# Fitting a minibinder to a bacterial DUF4314 protein

The surface this binder covers is a patch of strands and loops on a bacterial DUF4314 domain-containing protein. A tyrosine, a leucine and an isoleucine lie on the strands, with aspartates and glutamates scattered around them.

The target sequence is: MSNKTSKFRPGDIVRVLNGVRDPDFQANIGGWSGKVEEVDLIEDGSWLYTIVWDQDTLSVAGDDYESECERNNLDFERIYLEEKDLELIIISGSDNNDSFLA

The starting design, a helical minibinder of 92 residues, is: MSAVEIARLIKELLERMEMLIEAMRERGYPEERIRAAEERAERLKEAFRSGLFNYNNPEKIRRLAELKLRKERPPDPEAEYEEIAEALEDFL

Modelled complex:
């Protein structure tokens, strides 16, 4: 199966799969959501996604997550995750916009 | 360290360079120096996107990780910016 095109694109809304932990200090980030800001092809052929957390996620993460990021010199609003850690949130879309079925 | 972990480290340092440029701007650094710093950072971002960083150098990878994780950061944002930029350029 070809992997030339990434599964998620800039602007997509994604959710972190259950069981995934933050790669730097192992916080549980399963269920967190945000918007894909950037997509990068990596040397081994995989994709790295830059995700900006949405406001609901930042509220749930709370002061503990923010403090831990600060202690580790990390930006708490943004994370870099692999394709396998993510799923697309289906934002309401119209099938009628892709084809005209009067 | 996997290729994805190395790429994440590079991305985190590139983002820190952008934050440091903003700190320099807030301190009133001359626009000419800010523009030069922006152009240098942009060249490093382009190098990353073009796959030009050599992931087969563990000493240089360790240097990048040390910069990310150190607790004693330079108080002058330009000094920290220069260290990160030089380390990434050496990694090319």

All structures and binding outcomes here are computational estimates, and none has been measured. Each mutant is compared with the parent, meaning the best design so far, and every swap is in the binder.

## The first helix and the supporting loop

The first mutant is A3K+K71W. Binder A3, on the first helix, rests against target D44, while binder K71, in a loop, has no steady partner. The predicted effect is reduced binding. K3 forms a salt bridge with target E43 and W71 leans on target N73, but binder R16 loses its hydrogen bond to the N73 backbone. New contacts need not add up to a gain, and the starting design remains the parent.

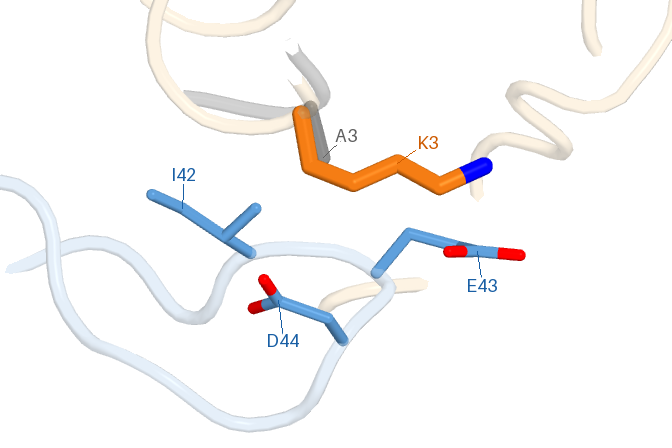
A3K beside target I42, E43 and D44, with the old side chain in gray, the new one in orange and target residues in blue. Only one of the repeated predictions is pictured each time, with dashes for its possible hydrogen bonds; the description keeps to bonds found in a majority of the models.

A3I+R8L changes the same alanine along with binder R8, which lies against target P23 and Y80 and hydrogen-bonds to the Y80 backbone. Here computed binding is greatly diminished. The binder cannot be placed reliably, so there are no new contacts to interpret, although leucine's side chain could not make arginine's hydrogen bond.

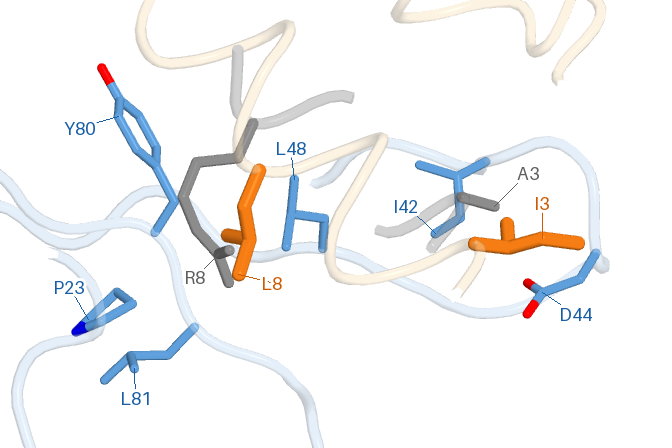
A3I+R8L with target P23, I42, D44 and Y80.

V4R+K68S replaces a valine touching target E82 and a third-helix lysine that pairs with target D24. With these swaps, the modelled hold loosens sharply, and no dependable bound arrangement emerges. Crowding at position 4 or removal of the salt bridge could be responsible.

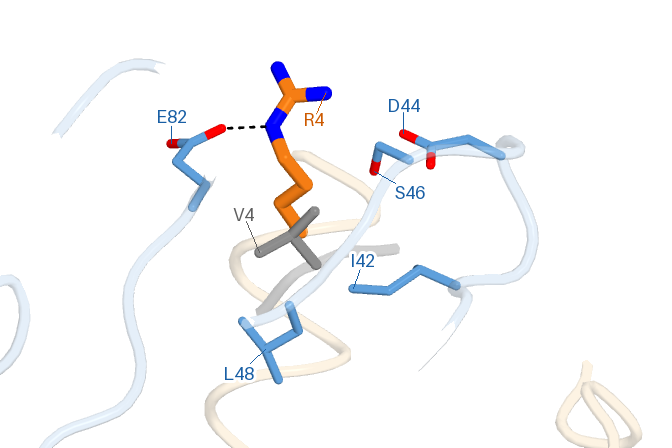
V4R with target I42, D44, L48 and E82.

R8A alone trims away the side chain that meets target P23 and Y80. In this mutant, predicted recognition is poorer than in the parent. A8 touches only target L48, suggesting that arginine's reach and hydrogen bonding are useful here.

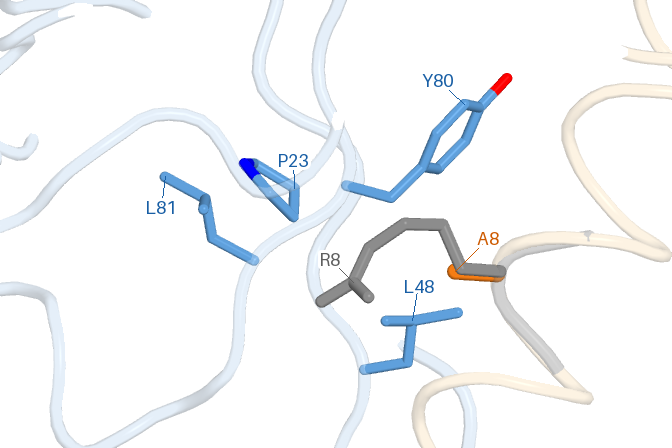
R8A with target P23, L48, Y80 and L81.

A3K+R8F puts lysine at the contact with target D44 and an aromatic ring at the contact with target P23 and Y80. The pair is expected to reduce binding greatly. No trustworthy complex results, so nothing indicates that a ring can do arginine's job, though the blame cannot be divided between the swaps.

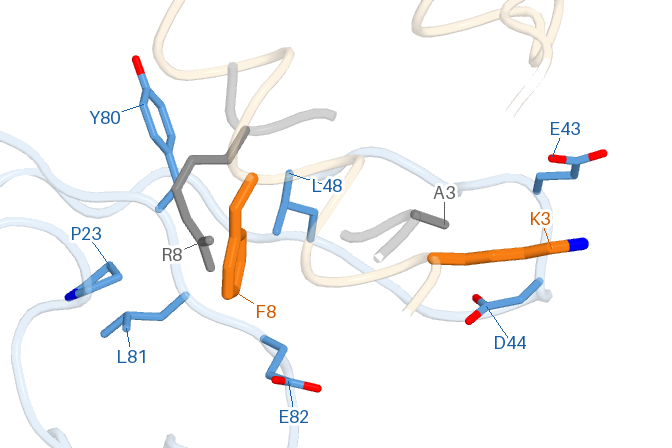
A3K+R8F with target P23, E43, D44 and Y80.

R70T alters a binder loop residue whose backbone hydrogen-bonds to target N73. Computed binding is diminished by it. T70 keeps that bond, while binder R16 loses its own to the N73 backbone. Whether this indirect change causes the decline is unclear.

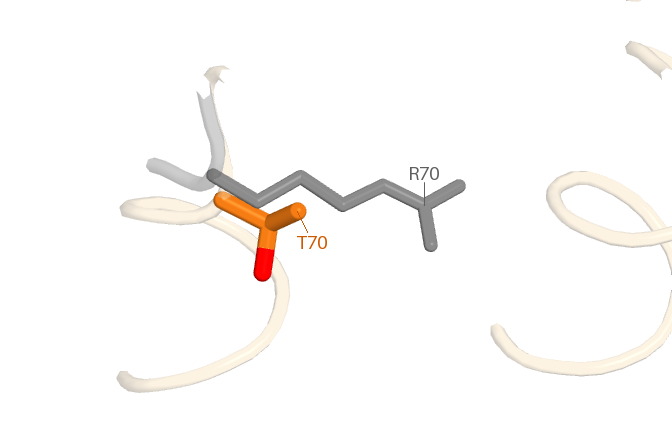
R70T, with no target residue near enough to be drawn.

## The middle of the first helix and the neighboring second helix

In E12Q+L14M, the outgoing glutamate lies on target Y80, close to the like charge of target D24, and the leucine has no steady target contact. The predicted hold tightens, and this mutant becomes the parent. Q12 hydrogen-bonds to D24 and nestles against target L74 and Y80, while M14 makes no lasting contact.

Trading charge repulsion for a hydrogen bond is the likely benefit, although the swaps are not tested separately. Binder R16 again loses its bond to target N73, so that loss need not spoil a design.

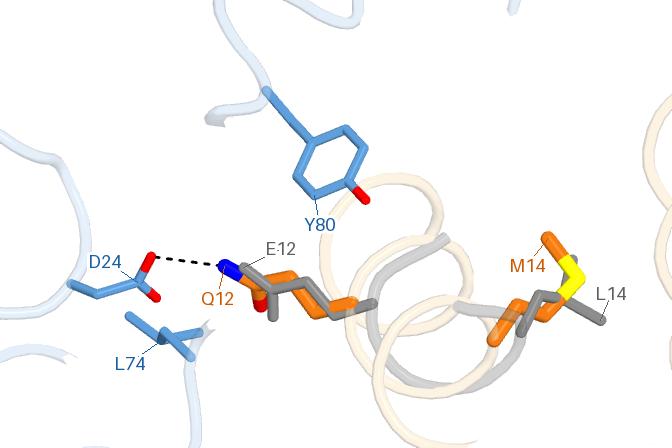
E12Q+L14M with target D24, L74 and Y80.

E46Q+R49K moves to the second helix, where binder E46 has no steady partner and R49 only grazes target E38. Modelled recognition improves over the parent, and both swaps are carried forward. K49 merely brushes target D40, so the contacts do not explain the gain. Removing a negative charge may help against so acidic a target.

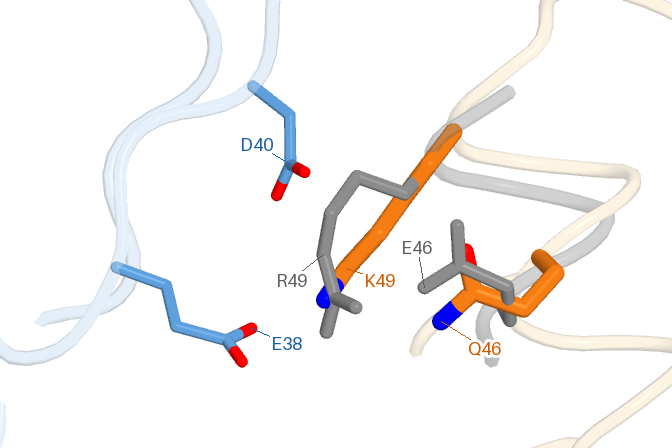
E46Q+R49K with target E38 and D40.

Q12T+R73S replaces the glutamine that meets target D24, L74 and Y80, and a loop arginine that hydrogen-bonds to target N73. Together they reduce predicted binding. The shorter side chains scarcely reach their neighbors and lose their hydrogen bonds, and the backbone bond from binder K68 to N73 also disappears. Length probably matters at one position or both.

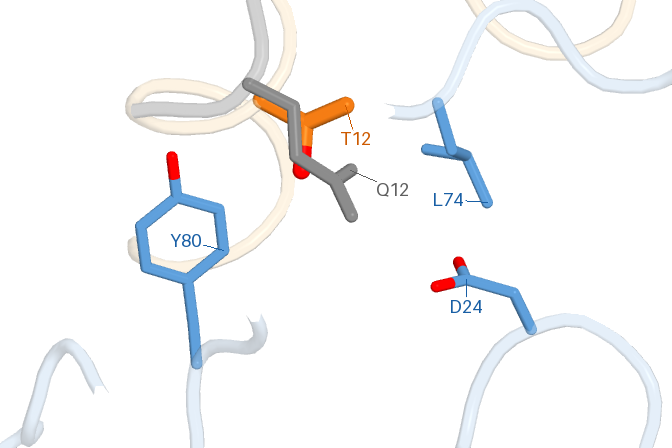
Q12T with target D24, L74 and Y80.

## The target's strands and the loops beside them

R8W+E15L changes the arginine on target P23 and Y80 together with binder E15, a first-helix residue that forms a salt bridge with target R78 but also sits against the like-charged target D75. Computed binding is severely diminished, and the binder finds no convincing placement. Tryptophan may fit poorly, but leucine also brings a nonpolar group to a charged site.

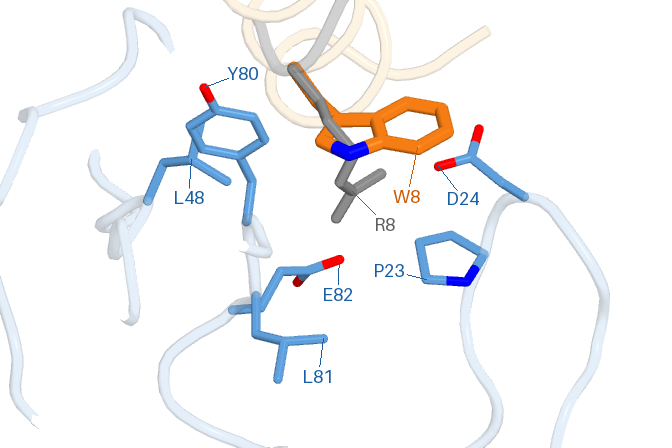
R8W with target P23, D24, L48 and Y80.

R8N+R70L puts a short amide at the contact with target P23 and Y80, and leucine where the binder backbone bonds to target N73. The modelled hold loosens greatly. N8 still hydrogen-bonds to the Y80 backbone but lacks arginine's packing, and binder positions 68 and 70 lose their backbone bonds to N73. Preserving the bond to Y80 is apparently not enough in this pair.

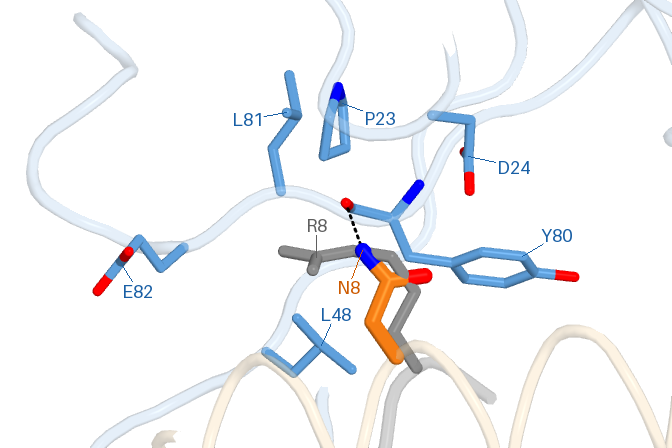
R8N with target P23, D24, L48 and Y80.

A7K lengthens a first-helix alanine that sits against target I42. Predicted recognition is poorer than in the parent. K7 still touches I42 and adds a salt bridge with target E43, but binder A3 leaves target D44. An exposed salt bridge competes with water and may not repay a disturbed fit.

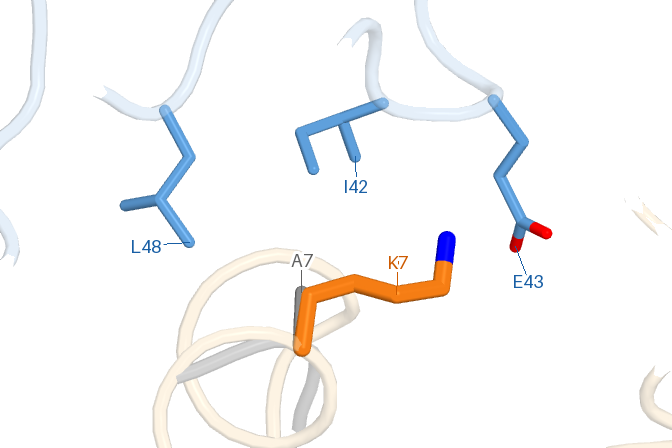
A7K with target I42, E43 and L48.

K49Y exchanges the second-helix lysine that lightly touches target D40. Its expected effect is to reduce binding. Y49 hydrogen-bonds to target E38, and binder V4 and R8 gain contact with target L48. A positive charge near E38 and D40 may be worth more than these additions.

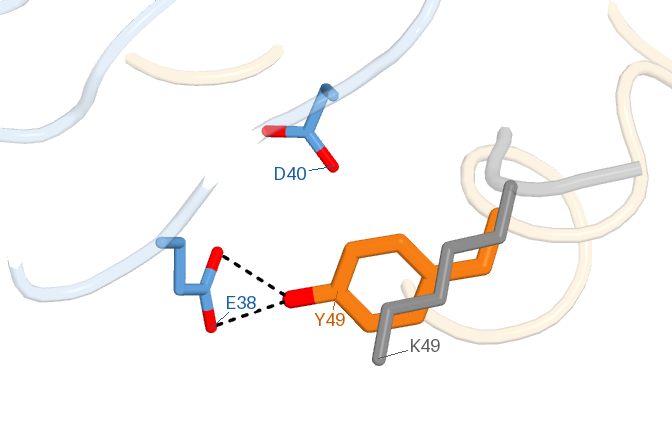
K49Y with target E38 and D40.

A7L returns to the alanine on target I42, this time with a larger hydrophobic group. Here computed binding is diminished. L7 reaches target I42 and L48, and binder V4 also meets I42, but binder A3 and F48 lose touch with target D44 and D40, respectively. Since lysine and leucine both cost the A3 contact, size seems a likelier problem than polarity.

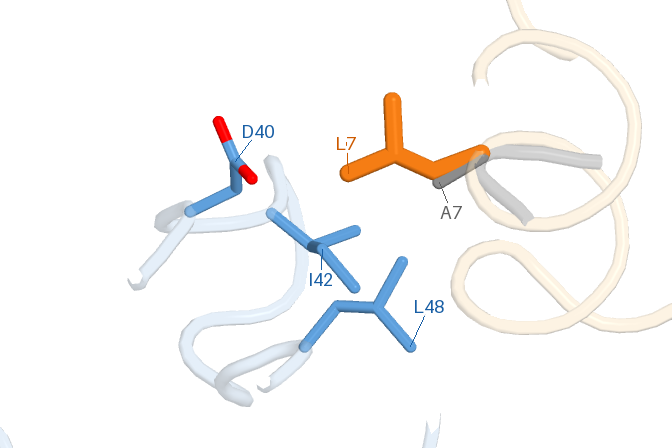
A7L with target D40, I42 and L48.

K11Y+E15Y replaces binder K11, which forms salt bridges with target E38 and D40 and lies along Y80, and the glutamate beside target D75 and R78. The predicted hold loosens sharply. Y11 hydrogen-bonds to D40 and touches target L48 and Y80, while Y15 rests on target L74 and D75. However, the salt bridges are gone, as are the backbone bonds from binder K68 and R70 to target N73. Aromatic packing seems a poor substitute for charge pairing here.

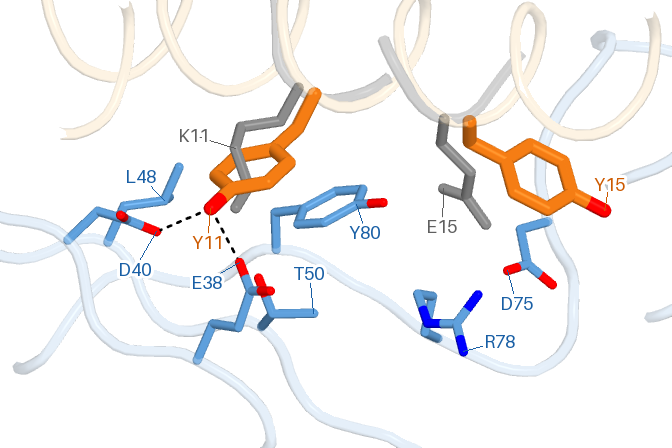
K11Y+E15Y with target E38, D40, D75, R78 and Y80.

K11R keeps the positive charge of the lysine that engages target E38, D40 and Y80. Modelled recognition falls below the parent's. R11 retains those partners and binder R8 gains contact with target L48, but binder R70 loses its backbone bond to target N73. Arginine's broader tip may shift the fit, though the contacts give no firm explanation.

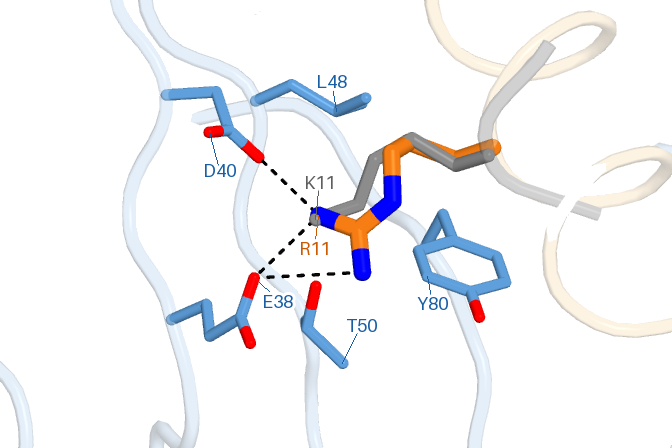
K11R with target E38, D40, T50 and Y80.

E15R reverses the charge of the glutamate that pairs with target R78 and lies against target D75. The predicted effect is improved binding, and the swap is kept. R15 forms a salt bridge with D75 and now has R78 as its like-charged neighbor, while binder K11 adds packing against target D40. Either residue at position 15 meets both attraction and repulsion, so the target's overall acidity may tip the balance toward arginine.

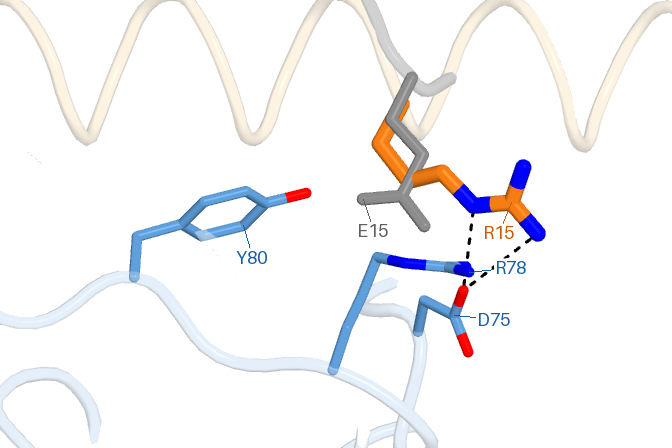
E15R with target D75, R78 and Y80.

## The whole interface

The best design carries E12Q+L14M+E15R+E46Q+R49K. It is predicted to bind far better than the starting design, in a confidently modelled complex.

Its sequence is: MSAVEIARLIKQLMRRMEMLIEAMRERGYPEERIRAAEERAERLKQAFKSGLFNYNNPEKIRRLAELKLRKERPPDPEAEYEEIAEALEDFL

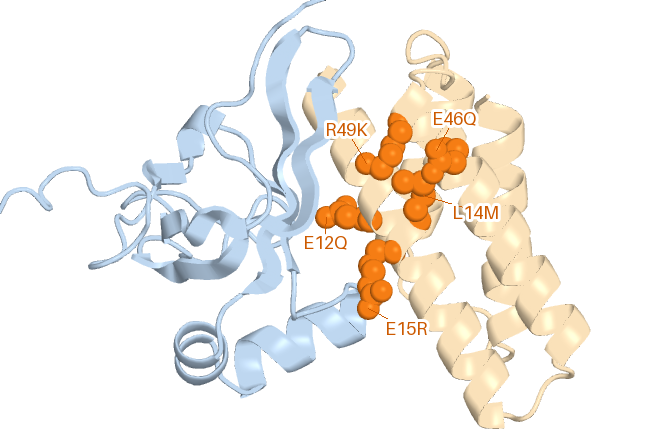
The final complex, with the target in pale blue, the binder in pale orange and side chains that differ from the start as orange spheres.

The predictions favor a binder whose first helix carries the interface, with R8, K11 and Q12 gathered around target Y80. Position 8 does best as arginine, which combines long-reaching packing with a hydrogen bond to the target backbone. Position 11 suits lysine facing target E38 and D40, position 12 a neutral hydrogen-bonding side chain long enough to reach target D24, and position 15 arginine beside target D75. Position 7 is best left small against target I42.

Support comes from binder K49, which pairs with target D40 in the final model, from binder K68 opposite target D24, and from the binder loop beside target N73. The predictions argue against replacing R8, enlarging A7, placing acidic side chains beside the target's aspartates, or trading well-placed lysines for aromatic rings. They favor side chains whose charge and length match their partners without unsettling the contacts nearby.